Researcher: The target is an IPExxxVDY family protein from Chitinophagaceae: MKLKLDVAEMAEEFFEDAHLMGIVAPIRDYQFCWHLNQHLRFRFRVNVDLEIQMTKKNRHYYFPIYEYQEPQLYRAHYLYRNQHDGEYLLPEFRHLDYIWLTKGENIQEGLITEIAQTIRSFNGVQLVVEMTNEKIRNKEHLIF

The starting nanobody, numbered sequentially rather than by an antibody scheme, is: EVQLVESGGGLVQAGGSLRLSCVASGIDGQLAAMAWYRQPPGNERDWVATIYGSATYYADSVKGRFTVSRDNAKNTLYLQMNSLEPEDTATYYCWDYGRYIWGQGTLVTVSS

Modeller: All structures and binding outcomes here are computed predictions, not measurements.

Researcher: Does Ala32 to Asn, in the binder's CDR1, reduce affinity?

Modeller: No, it raises predicted affinity, and this mutant becomes the baseline. Neither residue touches the target consistently, and the binder's Tyr100 loses a hydrogen bond to the backbone of target Glu92, so the contacts don't explain the gain.

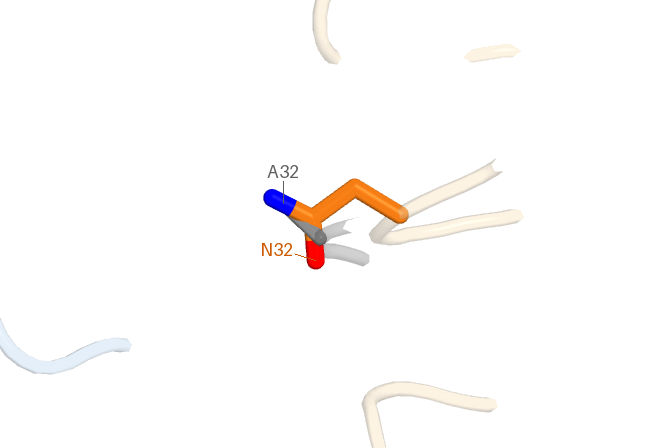
Ala32 to Asn, with the old side chain gray and the new orange; target residues, blue elsewhere, are too distant to appear. The close-ups each come from a single predicted structure, whose polar contacts are dashed; the text goes by what most predictions agree on, which may be fewer bonds.

Researcher: Is Ala55 to Tyr in CDR2, with Gly98 to Glu in CDR3, worth pursuing?

Modeller: Yes, it is predicted to bind better, and both carry forward. Ala55 only grazes target Arg120, whereas tyrosine rests against it, and aromatic rings pair well with arginine. Position 98 has no lasting contact either way, but neither replacement is isolated.

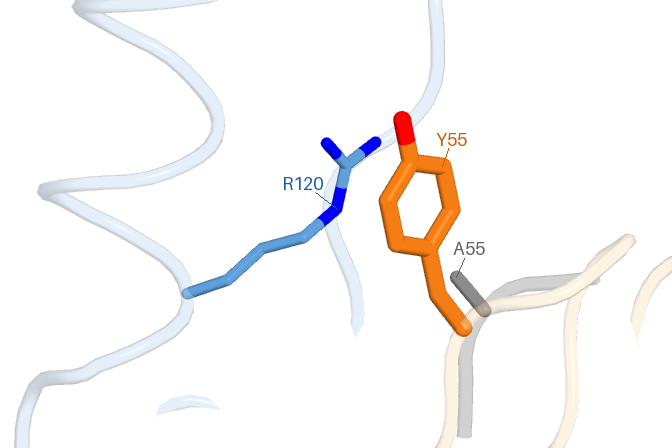
Ala55 to Tyr beside target Arg120.

Researcher: Give me a call on Tyr100 to Lys in CDR3: keep, cut or indifferent?

Modeller: Cut; predicted binding worsens sharply. Tyr100 lies against target His95 and hydrogen-bonds to it and to the Arg94 backbone. Lysine replaces none of that, which probably costs the binder in this pose. Binder Tyr57 also leaves target Val125.

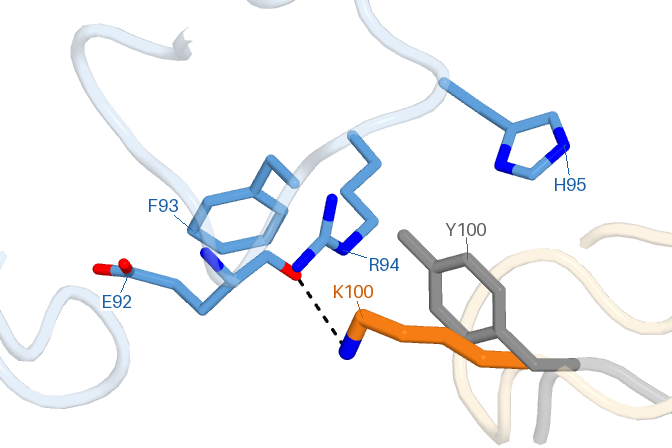
Tyr100 to Lys with target residues Glu92 through His95.

Researcher: I'm tempted to drop the mutant combining Gly53 to Asn, Tyr57 to Asn and Glu98 to Asp. Would I miss a better binder?

Modeller: Yes, it binds better in the model and becomes the baseline. In CDR2, Tyr57 spans target Arg120 and Val125 through Leu127, hydrogen-bonding to Arg120 and the Val128 backbone. The shorter asparagine bonds to the backbone of Arg120 and Val125 and touches Gln126, which binder Thr50 now also rests against. An amide suits exposed backbone, though credit stays with the trio. Positions 53 and 98 have no persistent contacts before or after.

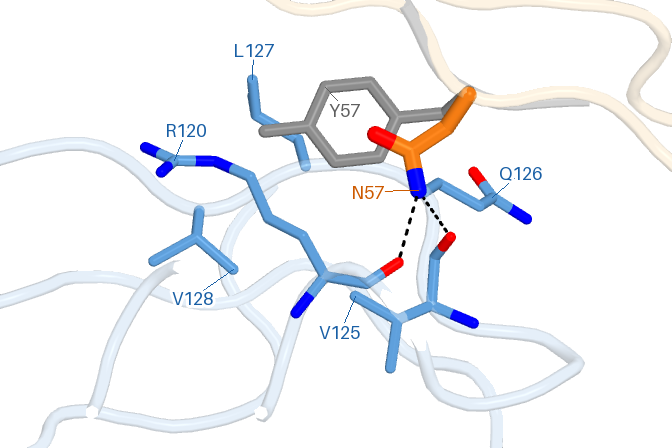
Tyr57 to Asn with target Arg120 and Val125 through Val128.

Researcher: Does Ala33 to Trp, in CDR1, weaken or strengthen binding?

Modeller: It greatly weakens predicted binding, leaving no reliable docked structure. Ala33 sits against target Leu127, where there is probably no room for an indole.

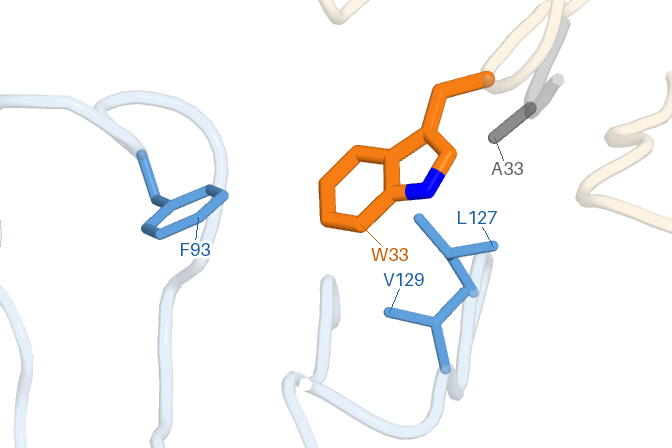
Ala33 to Trp near target Phe93, Leu127 and Val129.

Researcher: Does Tyr52 to Arg in CDR2, with Tyr100 to Val, reduce affinity?

Modeller: Yes, predicted affinity falls steeply, and the model cannot place the binder with confidence. Tyr52 covers the target's hydrophobic Leu127, Val128 and Val129, an unlikely home for a charge. Valine's side chain cannot hydrogen-bond to the Arg94–His95 loop. Either could be responsible.

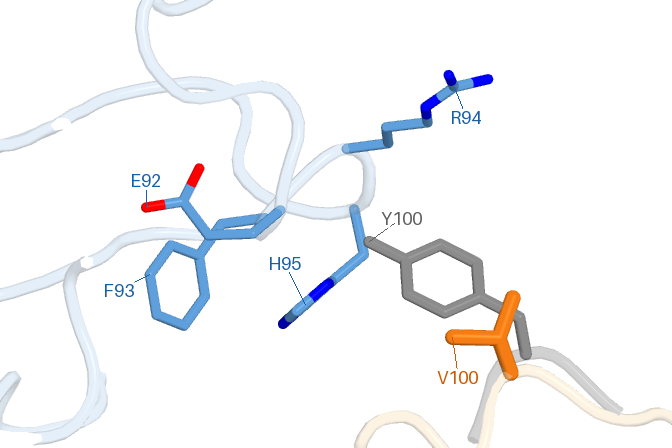
Tyr100 to Val, laid onto the earlier pose, with target Glu92 through His95.

Researcher: Is Tyr52 to Leu worth pursuing?

Modeller: No, it is expected to bind far worse, with no trustworthy pose. Leucine is hydrophobic too, so the target strand from Leu127 to Val129 seems to need the ring's breadth or reach.

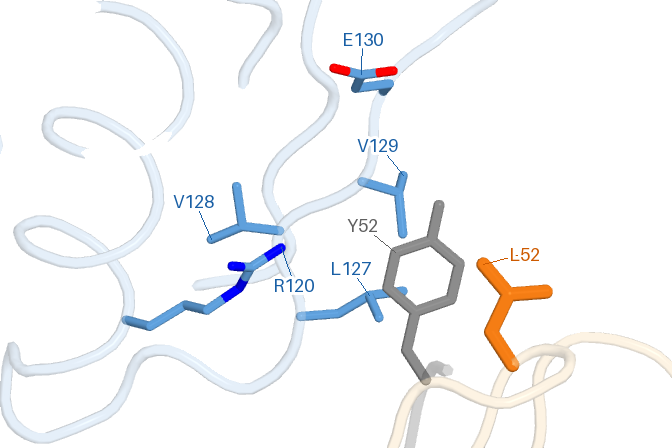
Tyr52 to Leu with target Arg120 and Leu127 through Glu130.

Researcher: Your call on Tyr97 to Phe with Tyr100 to Glu, both in CDR3?

Modeller: Cut; modelled binding worsens. Tyr97 touches target His95 and Leu127, while phenylalanine meets the hydrophobic Phe93, Leu96, Leu127 and Val129. Glu100 keeps the hydrogen bonds to Arg94 and His95. Binder Asp98 gains a salt bridge to target Lys135, and binder Trp102 reaches His95. However, CDR2's Thr50 and Asn57 slip off Gln126, and Asn57 loses its Arg120 bond, which may outweigh those gains.

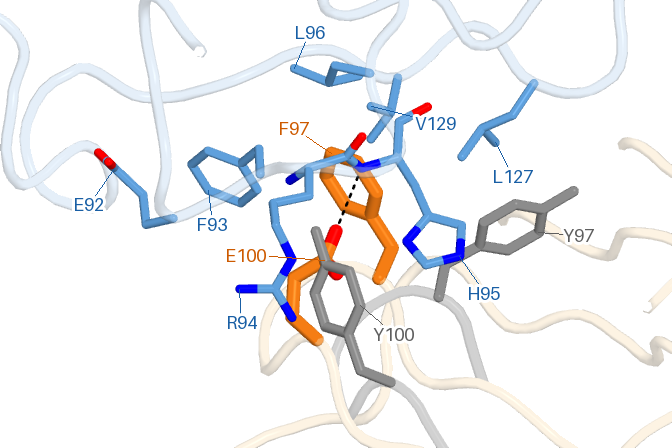
Tyr97 to Phe and Tyr100 to Glu with target Glu92 through Leu96, Leu127 and Val129.

Researcher: Would dropping Ala33 to Ile with Tyr52 to Glu mean missing a better binder?

Modeller: No, predicted binding declines heavily. Isoleucine extends alanine's Leu127 contact to Val129, but Glu52 abandons that target strand for a salt bridge with Arg120. Binder Thr50 loses Gln126 and Leu127, and Asn57 loses Gln126. A charge pair seems a poor trade for that coverage, though isoleucine may share the blame.

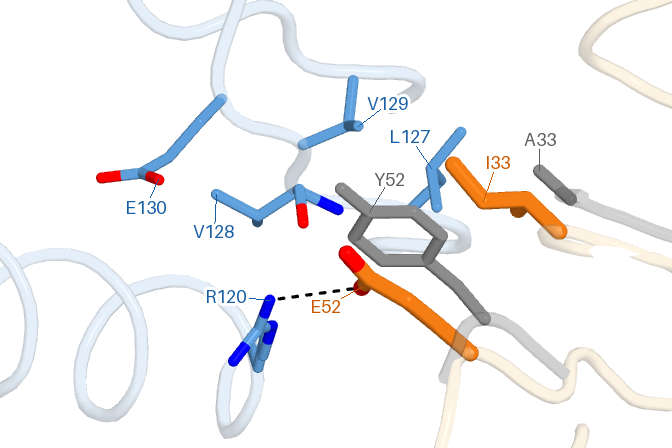
Ala33 to Ile and Tyr52 to Glu with target Arg120 and Leu127 through Glu130.

Researcher: Does Tyr55 to Glu with Tyr100 to Lys weaken or strengthen binding?

Modeller: It weakens it considerably in the prediction. Tyr55 leans on target Gln117 and Arg120, while glutamate keeps only Arg120. Lys100 gives up Arg94 and His95 to touch Glu92 and bond to its backbone. This mutant alone cannot separate the two effects.

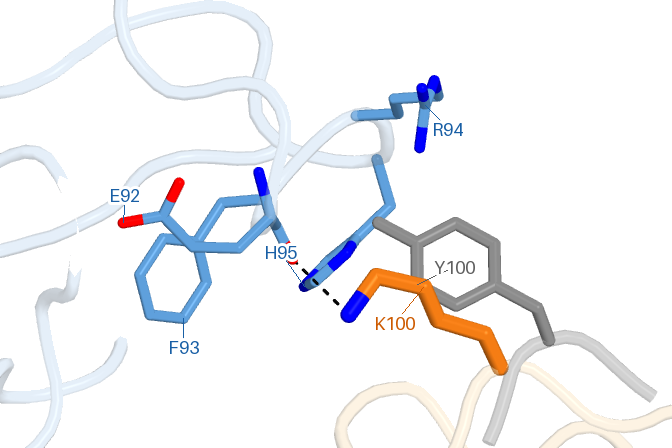
Tyr100 to Lys with target Glu92 through His95.

Researcher: Does Tyr55 to Asp with Asp98 to Glu reduce affinity?

Modeller: Yes, computed affinity drops a long way. Asp55 forms a salt bridge with target Arg120 but loses Gln117, and Glu98 brushes His95 where aspartate had no regular contact. Binder Tyr52 loses target Val128, Asn57 loses Gln126, and Tyr100 loses its Arg94 backbone bond. Since an earlier baseline carries Glu98, I suspect the missing ring at 55.

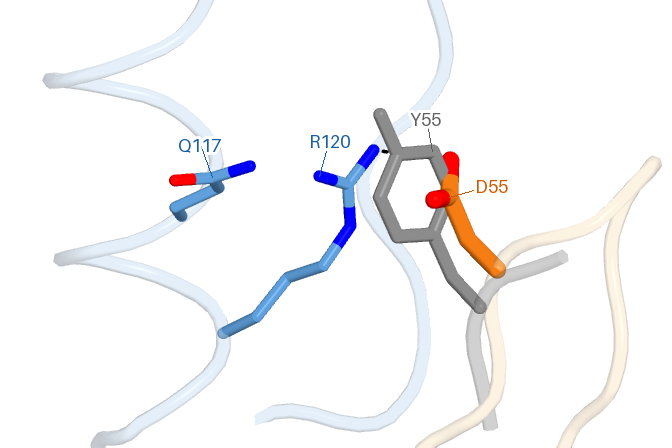
Tyr55 to Asp beside target Gln117 and Arg120.

Researcher: Is Tyr55 to Asp, with Tyr97 to Leu and Tyr100 to Glu, worth pursuing?

Modeller: No, it is predicted to bind much worse, without a dependable pose. It removes rings facing target Arg120, Leu127 and His95 at once, so no single loss can be blamed.

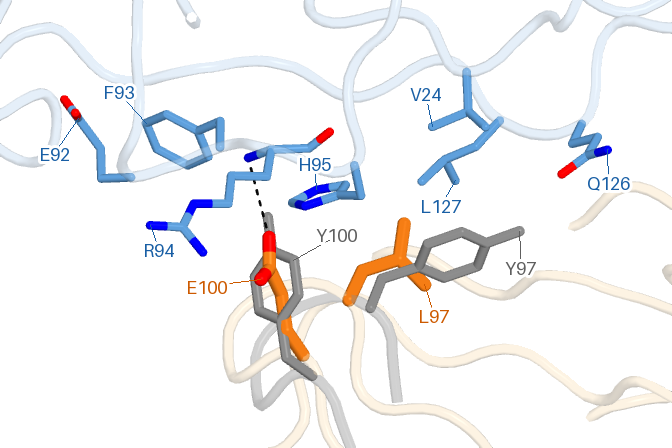
Tyr97 to Leu and Tyr100 to Glu with target Val24, Glu92 through His95, Gln126 and Leu127.

Researcher: Keep or cut Tyr97 to Glu?

Modeller: Cut; expected binding deteriorates badly, and the binder finds no convincing position. Tyr97 bridges target His95 and Leu127. Glutamate removes that ring and probably puts a charge against hydrophobic surface.

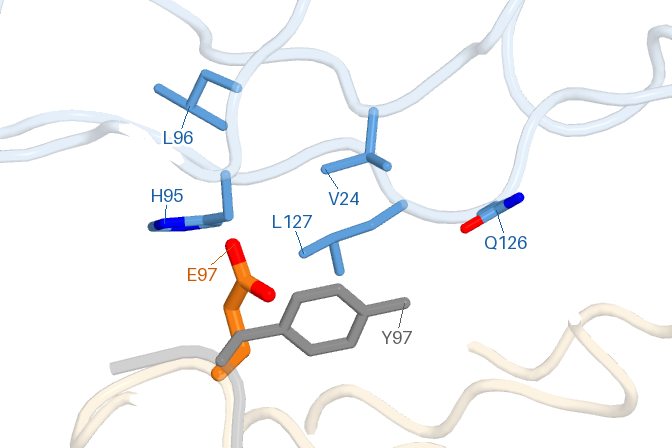
Tyr97 to Glu, laid onto the earlier pose, with target Val24, His95, Leu96, Gln126 and Leu127.

Researcher: I'm tempted to drop Tyr100 to Lys alone on the current baseline. Would I miss anything?

Modeller: Yes, it is predicted to bind better and becomes the baseline. Lysine gives up target Arg94 and His95 and only skims Tyr88, but the binder shifts. Its Ala33 moves from Leu127 to His95, Tyr52 trades Val128 for His95, and Tyr55 reaches Val129, while Thr50 loses its Gln126 backbone bond.

The gain seems to come from this new fit. The first Lys100 mutant lacks Asn53, Asn57 and Asp98, so some of those presumably enable it. The second differs only by Glu55, which argues that tyrosine matters there.

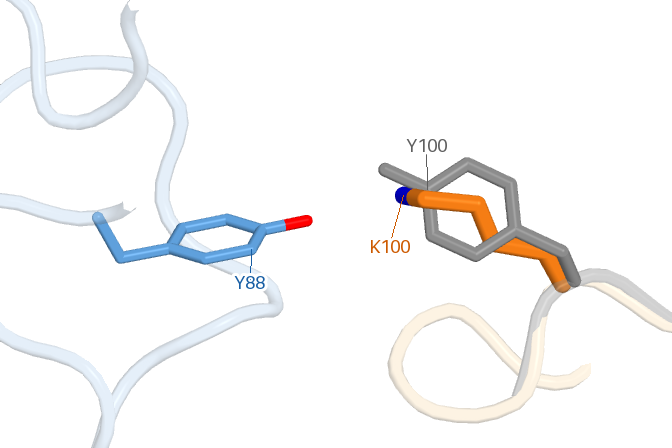
Tyr100 to Lys near target Tyr88, with the old binder laid onto the new pose.

Researcher: Does Asp98 to Arg weaken or strengthen binding?

Modeller: It severely weakens modelled binding, and no credible complex emerges. In the shifted pose, Asp98 hydrogen-bonds to target His95 and its backbone. Arginine likely cannot reproduce that, and brings positive charge near Arg94.

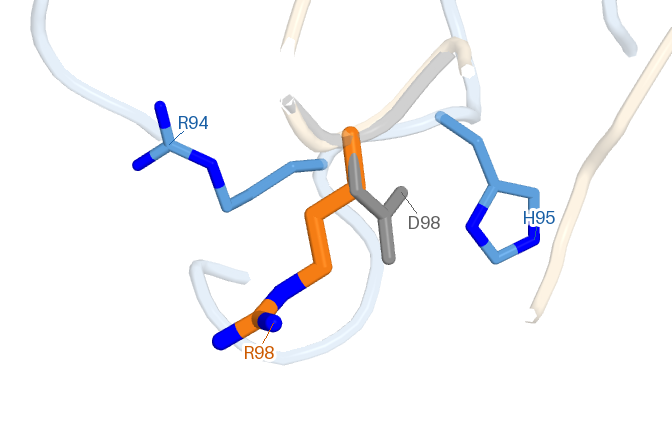
Asp98 to Arg, laid onto the earlier pose, with target Arg94 and His95.

Researcher: Which design is best overall?

Modeller: The one carrying Asn32, Asn53, Tyr55, Asn57, Asp98 and Lys100, predicted to bind far better than the start, with a confidently modelled interface: EVQLVESGGGLVQAGGSLRLSCVASGIDGQLNAMAWYRQPPGNERDWVATIYNSYTNYADSVKGRFTVSRDNAKNTLYLQMNSLEPEDTATYYCWDYDRKIWGQGTLVTVSS

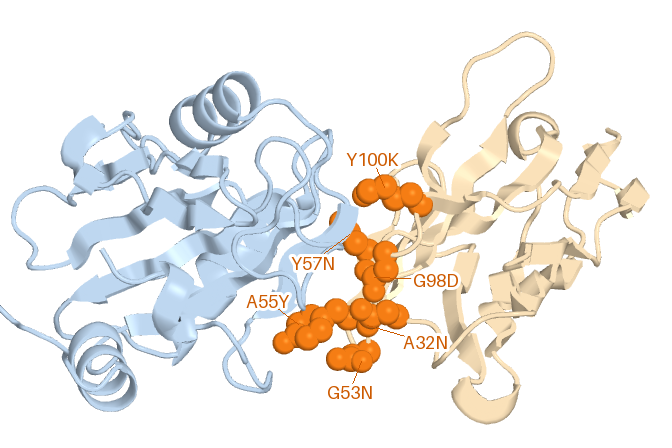
The final complex, target pale blue and binder pale orange, with changed side chains as orange spheres.

Researcher: What does this target want from a binder?

Modeller: The predictions favor aromatic cover over its Leu127–Val129 strand and His95. Binder Tyr52 spans both, Tyr55 meets Val129 and bonds to the Glu130 backbone, and Tyr97 touches Val24 and His95 while bonding to Gln126. Framework Tyr37 and Trp47 also engage Gln126, and Thr50 rests on Leu127.

Short polar side chains suit the hydrogen-bonding sites: Asn57 for the target's Arg120 and Val125 backbone, and Asp98 for His95. Position 33 appears best kept small. Avoid trading the rings at 52, 55 or 97 for charges, even for a salt bridge, and avoid Leu52 and Arg98. Lys100 is favored only in the final background, where the binder settles differently.